An exposed β-strand offers backbone hydrogen bonds to a partner, but water can satisfy these too, and the greasy side chains nearby are worth covering only if the cover fits. That is the problem posed by this site on a heme-binding protein from Pseudomonadales, where a strand runs beside a helix.

Target sequence: MSRSGISLPHIRGGDLPLASAWTAVEAAVAHASREELQVSVAVLDAGGHLLAFARVGGTPWHSINLAIDKARTSVSFALPSSTLGDMIDNASERVRMNLLLRPDIVAMGGAFPLLIDGRLVGAIGVSGASEEEDMGCAMAGCLAISELTEEKNHVSGEEQ

Starting 83-residue minibinder: EEKLKLRIEKVRIDYDEDGKRVRLIIYSQSLDDKDGYFVFGLEGSKAELYEFIKSLKEKAKKNSENFEKVKKDFEKVLKILKK

Predicted structure:
């Protein structure tokens, strides 16, 4: 088995439905609106492909790129982007140099992996405010996904 | 359930470079925040986007004052996605 040596099955539609990706984006934007923050939000699937995004304040596409890069970092490592940042801060010089030289790694707070039943289904990333504020918006999206999963599991458990 | 209250200002379709991936772009204004202008994008299959846009159109119709401004946008997008 090698992730780099074979084409892994693409997780399509069944793992992170578009409606769920929308729900995560909507929750992050609603949080940003309540906190009067100007952010861009991106939700990616497990393969790192963009499913949904939002831009608050109307500025164009380039402001979303950092949110996407944070989310791609998070899904690639299956870790919060801030956690990877902490690991880089505490890693040996060899590890730091090799991670910092990789393109598209953004190890700053603001992205979380999205998990359904312990499975990695994607990531959400947020950029445009402080690191802590970006993380708060992204967490709102995570919680919205968690709430959908919990509701589905309760219904299934009751029926069975 | 927490939801954004939005006025949909414009809806359109983008394509990727080779025309195989479809992106739905939604321009909107927050009804709760005077400075809240949101641009949303979604990528998916035509079938997924079609169902999403049908749902969004029904939500927009309930705000009748806004709907007449964007009705043609919705109709054009649905026609494109149905093919």
């Amino acid at each position: 088995m090698s992730r780099s040596g074979i084409s892994l099955p693409h997780i399509r539609g069944g793992d992170l439905p578009l409606a769920s990706a929308w729900t995560a984006v909507e929750a992050a934007v609603a949080h940003a609106s309540r906190e009067e923050l100007q952010v861009s939000v991106a939700v990616l699937d497990a393969g790192g492909h963009l499913l949904a995004f939002a831009r608050v304040g109307g500025t164009p596409w380039h402001s979303i790129n950092l949110a996407i890069d944070k989310a791609r970092t998070s899904v690639s490592f299956a870790l919060p982007s801030s956690t990877l940042g902490d690991m880089i801060d505490n890693a040996s010089e060899r590890v730091r140099m090799n991670l910092l030289l990789r393109p598209d790694i953004v190890a700053m707070g603001g992205a979380f992996p999205l998990l359904i039943d312990g499975r990695l289904v994607g990531a959400i990333g947020v950029s445009g405010a402080s690191e802590e504020e970006d993380m708060g918006c992204a967490m709102a999206g995570c919680l919205a996904i968690s709430e959908l999963t919990e509701e589905k599991n309760h219904v299934s458990g009751e029926e069975q | 359930e927490e939801k954004l209250k939005l006025r949909i200002e414009k809806v359109r379709i983008d394509y990727d470079e080779d025309g195989k991936r479809v992106r739905l772009i939604i321009y909107s204004q927050s009804l709760d925040d005077k400075d809240g202008y949101f641009v949303f994008g979604l990528e998916g299959s035509k079938a997924e986007l079609y169902e999403f846009i049908k749902s969004l159109k029904e939500k927009a119709k309930k705000n009748s004052e806004n709907f007449e401004k964007v009705k043609k946008d919705f109709e054009k997008v649905l026609k494109i996605l149905k093919k």

Every structure and binding effect here is computed rather than measured.

The binder's third strand pairs with the target's strand between target Leu51 and Gly57, while binder side chains reach target Leu18, Trp22, Val25 and Val29 on the helical side. Mutations are always in the binder, and each variant is built from and compared with the incumbent, the best design so far.

## Variant 1

Q: How would you describe the impact of p.Phe40Met with p.Phe52Leu on binding?

A: Negative, by prediction, so the starting design stays. Binder Phe40 spans target Trp22, Val25, Val29 and Ala54; methionine loses the valines. Binder Leu52 keeps target Trp22 and adds Leu18 and Ala19. A flexible chain may cover this patch less well than a ring, though neither mutation is isolated.

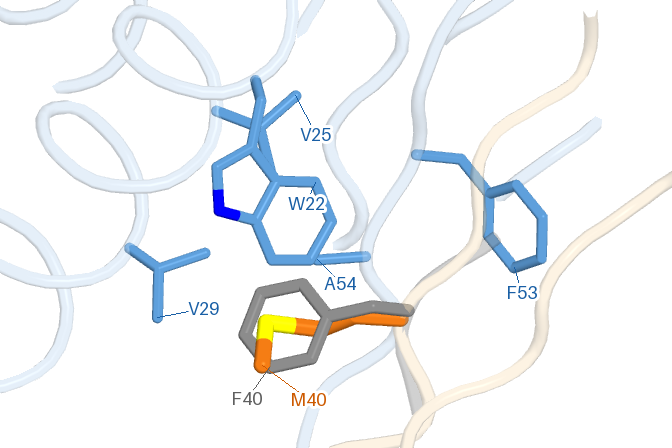
p.Phe40Met near target Trp22, Val25, Val29 and Ala54, with the old side chain gray, the new orange and target residues blue. Throughout, dashed lines are the polar contacts of just the one model drawn; the description keeps to bonds found in a majority of the models.

## Variant 2

Q: Assuming p.Phe38Ile with p.Val39Thr were built, would it beat the incumbent at binding?

A: Yes, the prediction says, and both mutations carry forward. Binder position 38 keeps target Val29 but gives up Val56, while position 39 retains its backbone bond to target Arg55. The contacts don't explain the gain, although both new residues are β-branched, which generally suits strands.

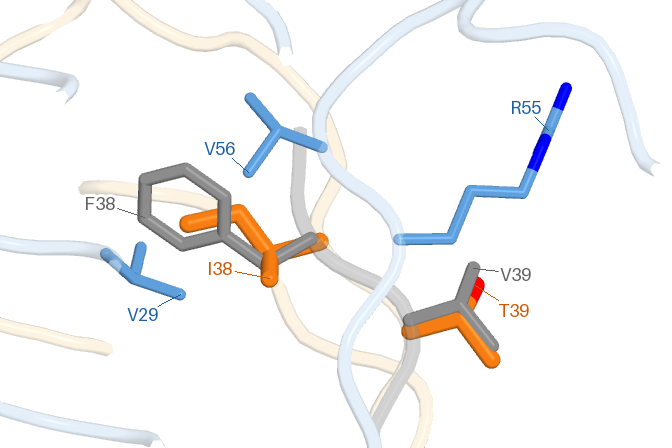
p.Phe38Ile and p.Val39Thr with target Val29, Arg55 and Val56.

## Variant 3

Q: Summarise the binding consequence of p.Ile38Gln, p.Glu48Met and p.Phe52Met together.

A: Greatly reduced predicted binding; the incumbent stays. Binder position 38 trades target Val29 for Val56. Binder Met48 touches target Leu18, as glutamate did, and binder Met52 adds target Leu18 and Ala19 to Trp22. A polar amide in a hydrophobic spot is a plausible cost, but the mutations cannot be separated.

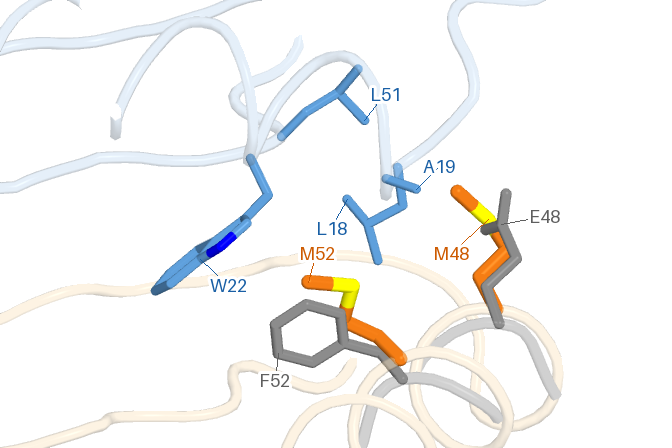
p.Phe52Met and p.Glu48Met with target Leu18, Ala19, Trp22 and Leu51.

## Variant 4

Q: What impact would p.Tyr37His with p.Phe52Leu have on binding?

A: Negligible, as modelled, so neither is kept. Binder His37 preserves the backbone bond to target Gly57, and binder Leu52 touches target Leu18 as well as Trp22. Leucine's apparent tolerance here hints that Met40 is the costlier change in variant 1.

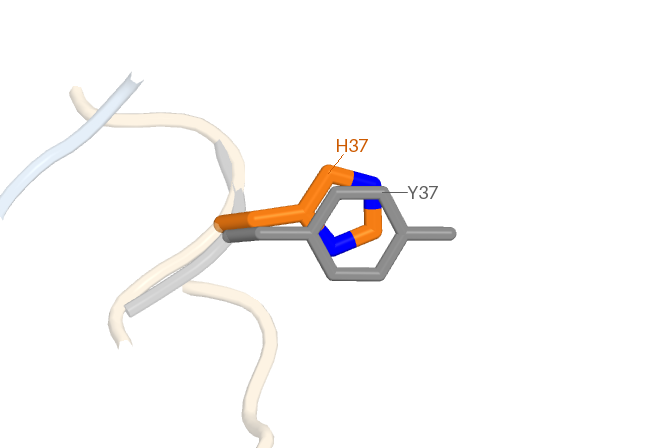
p.Tyr37His, with no target residue close enough to be drawn.

## Variant 5

Q: If p.Phe40Tyr were built, would it bind better than the incumbent?

A: Probably not; they are predicted to be even, and phenylalanine stays. Either ring rests against target Trp22, Val25 and Ala54, so the added hydroxyl seems to be accommodated without contributing.

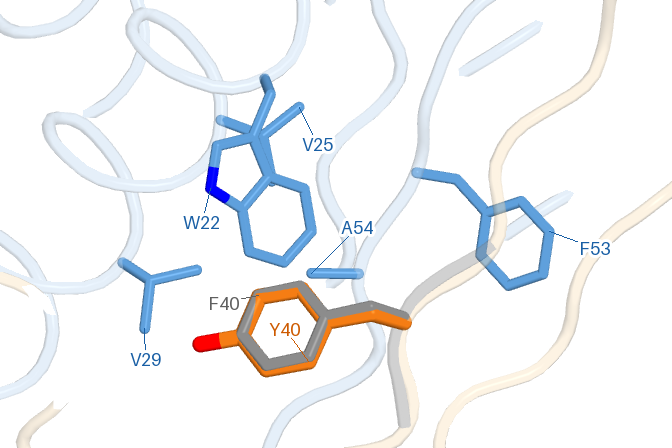
p.Phe40Tyr with target Trp22, Val25, Val29, Phe53 and Ala54.

## Variant 6

Q: Summarise what p.Asp35Glu does to binding.

A: Predicted binding is essentially unaltered, and aspartate stays. In a binder loop, Asp35 hydrogen-bonds to target Ser33 and touches Val56; the longer glutamate holds no lasting contact. Those interactions seem to be worth little, perhaps because water competes well for them.

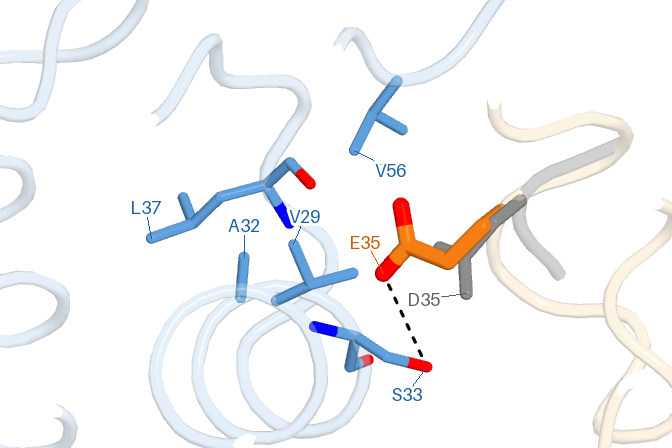
p.Asp35Glu with target Val29, Ala32, Ser33, Leu37 and Val56.

## Variant 7

Q: How would you describe the impact of p.Ile25Trp on binding?

A: Negligible in the model, leaving the incumbent in place. From the binder's second strand, isoleucine and tryptophan both meet target Phe53. The larger side chain finds no new partner.

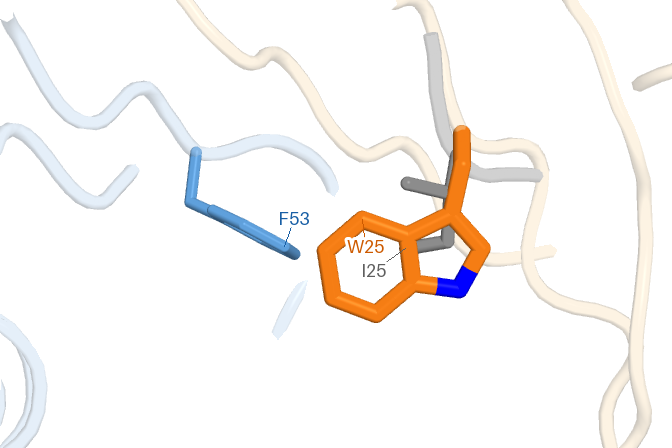
p.Ile25Trp beside target Phe53.

## Variant 8

Q: Would a variant carrying p.Leu4Phe and p.Leu42Lys outbind the incumbent?

A: No; it is predicted to fall far short and is dropped. Binder Leu4 lies against target Val29 and Ala30, and binder Leu42 against target Leu18 and Trp22. The variant cannot be placed reliably, so its contacts are unknown. Burying lysine's charge would plausibly be costly, but the bulkier Phe4 may also contribute.

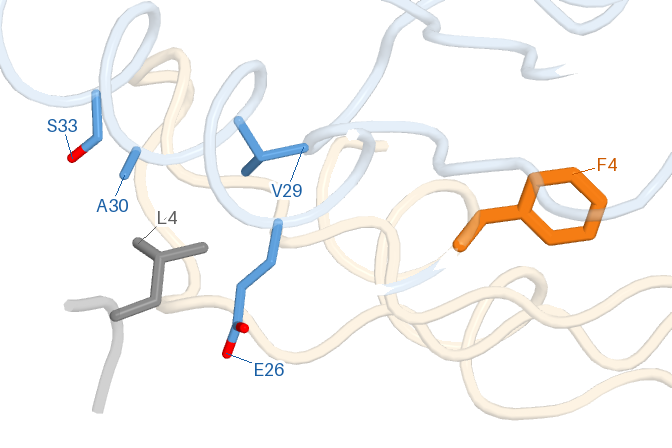
p.Leu4Phe, laid onto the incumbent's pose, with target Glu26, Val29, Ala30 and Ser33.

## Variant 9

Q: Summarise the binding consequence of p.Thr39Asn.

A: Unaltered binding is predicted, so threonine stays. The backbone bond to target Arg55 survives, while binder Ile25 slips off target Phe53. Evidently β-branching is not essential at position 39.

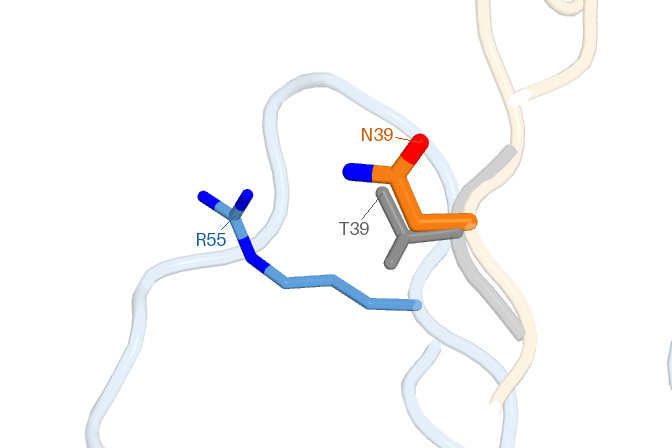
p.Thr39Asn beside target Arg55.

## Variant 10

Q: What impact would p.Gly41Lys have on binding?

A: Negligible, by prediction, and it is not adopted. Like glycine, lysine bonds to target Phe53 through its backbone, and binder Ile25 again loses that residue. There seems to be room for a side chain here, but lysine adds no contact.

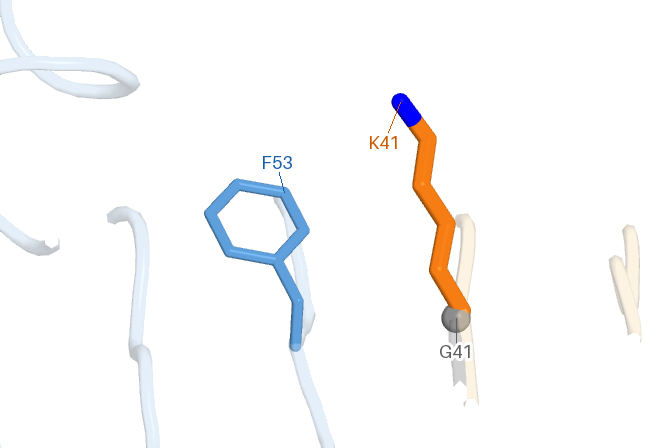
p.Gly41Lys beside target Phe53.

## Variant 11

Q: Assuming p.Lys34Asp, p.Ile38Trp and p.Thr39His were combined, would the variant beat the incumbent?

A: No; its predicted binding falls short, and the incumbent stands. Binder position 34 loses a glancing contact with target Ser33, and position 39 keeps its backbone bond to target Arg55. Binder Trp38 extends beyond target Val29 to Ala32, Ala54, Arg55 and Val56. More contact need not mean better fit: the indole may crowd the paired strands, though it is not tested alone.

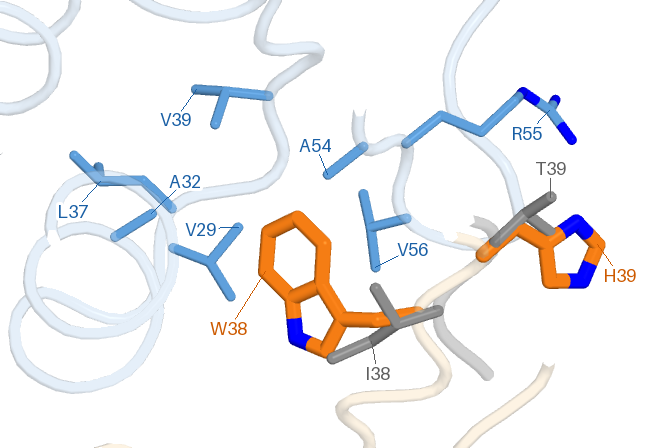
p.Ile38Trp and p.Thr39His with target Val29, Ala32, Leu37, Val39, Ala54, Arg55 and Val56.

## Variant 12

Q: Summarise the effect on binding of p.Tyr37Glu with p.Gly41Glu.

A: Computed binding is about the same, so neither is kept. The backbone bonds to target Gly57 and Phe53 persist, as they can with most side chains. Binder Glu1 also comes near the like-charged target Glu147, without an evident net penalty.

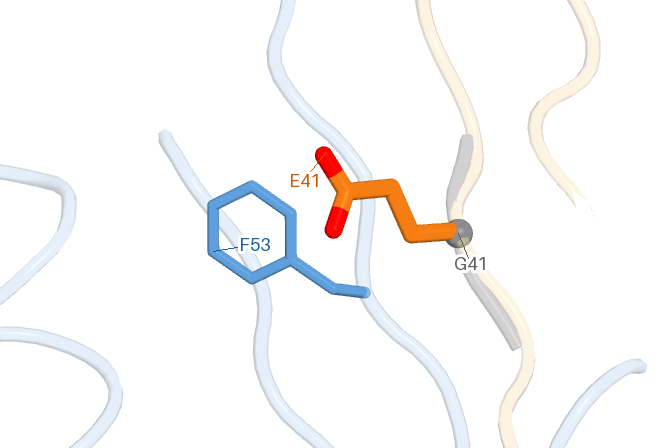
p.Gly41Glu beside target Phe53.

## Variant 13

Q: How would you describe the impact of p.Gly36Tyr on binding?

A: Positive, as modelled, and this becomes the incumbent. Glycine, early in the binder's third strand, has no lasting target contact. Tyrosine nestles against target Ser33 and Val56 and hydrogen-bonds to the backbone of target Ser33 and Leu37. A ring with a polar tip plausibly suits this partly greasy, partly polar corner. The gain comes despite binder Ile25 leaving target Phe53.

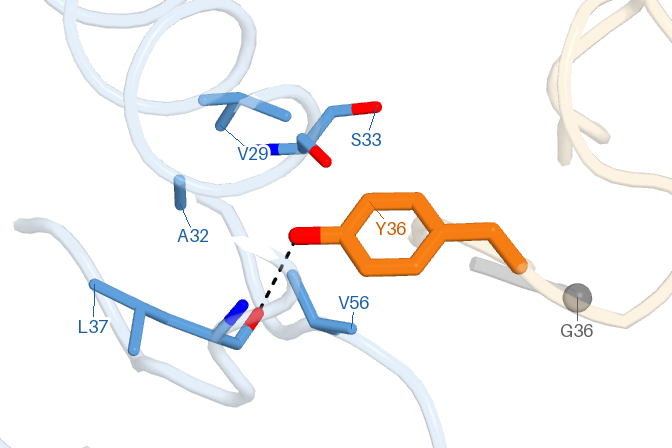
p.Gly36Tyr with target Val29, Ala32, Ser33, Leu37 and Val56.

## Variant 14

Q: If p.Leu49Phe were built, would it bind better than the incumbent?

A: No; it is predicted to be far weaker, so leucine stays. Either residue reaches target Leu18 from the binder's helix, but the neighbours rearrange. Binder Leu42 loses target Leu18 and gains Ala52, binder Phe52 gains target Leu18 and Ala19, and binder Arg23 leaves target Phe53. The ring is probably too bulky for this hydrophobic cluster.

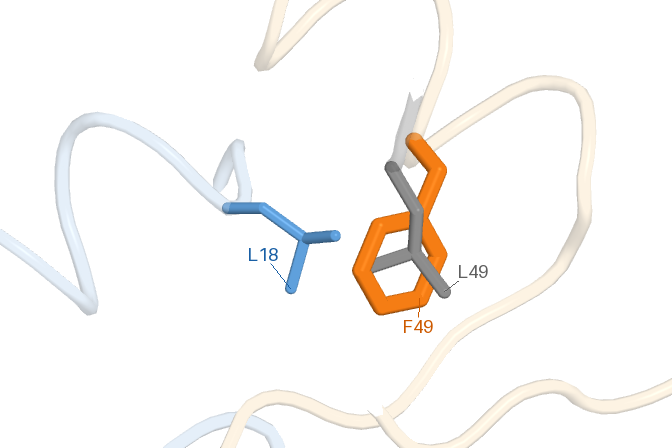
p.Leu49Phe beside target Leu18.

## Variant 15

Q: Summarise the binding consequence of p.Asp18Lys, p.Gly41Tyr and p.Glu43Phe together.

A: Enhanced predicted binding, and all three carry forward. Binder position 18 has no lasting target contact before or after. Binder Tyr41 adds side-chain contact with target Phe53, and binder Phe43 covers target Leu50 and Leu51, both keeping their backbone bonds. Binder Arg21 gains a hydrogen bond to the backbone of target Leu50, while binder Arg23 leaves target Phe53. Covering hydrophobic surface is a likely benefit, though no single mutation can be credited.

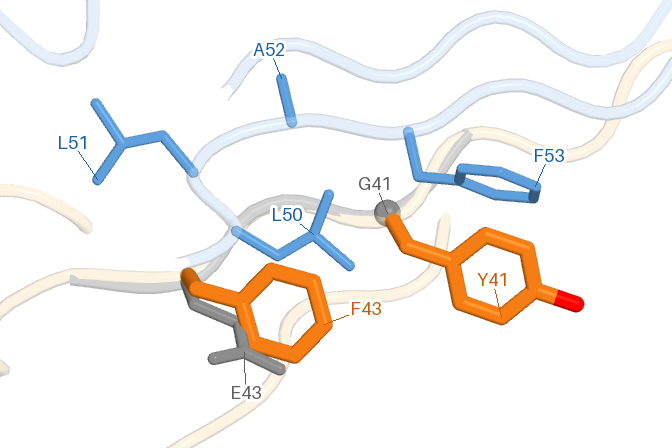
p.Glu43Phe and p.Gly41Tyr with target Leu50, Leu51, Ala52 and Phe53.

## The resulting design

Variant 15 is the best overall, with a confidently modelled interface and far better predicted binding than the start. It carries p.Asp18Lys, p.Gly36Tyr, p.Phe38Ile, p.Val39Thr, p.Gly41Tyr and p.Glu43Phe.

Final sequence: EEKLKLRIEKVRIDYDEKGKRVRLIIYSQSLDDKDYYITFYLFGSKAELYEFIKSLKEKAKKNSENFEKVKKDFEKVLKILKK

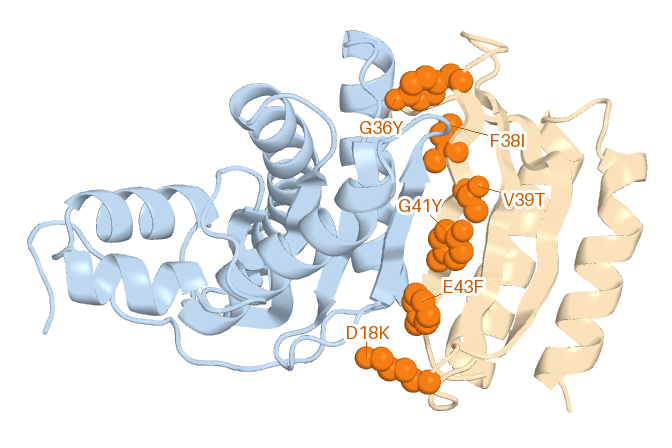
The final complex, with the target pale blue, the binder pale orange and side chains that differ from the start as orange spheres.

## What this target wants

The predictions favor a strand whose positions 37, 39, 41 and 43 pair with the backbone of target Gly57, Arg55, Phe53 and Leu51. Positions 37 and 39 accept various side chains. Position 41 tolerates charge, but the best design has aromatic rings at 41 and 43, over target Phe53, Leu50 and Leu51.

Toward the target's helix, they favor fitted hydrophobic residues on the binder: isoleucine at 38 against target Val29, phenylalanine or tyrosine at 40 against target Trp22, and leucines at 42 and 49 around target Leu18. Binder position 52 seems to accept phenylalanine or leucine. Tyrosine at binder position 36, combining packing with hydrogen bonds, gives the only gain traceable to a single mutation.

The clearest thing to avoid is phenylalanine at binder position 49. Glutamine or tryptophan at 38, methionine at 40, lysine at 42 and phenylalanine at 4 are also suspect, though each appears only alongside other mutations.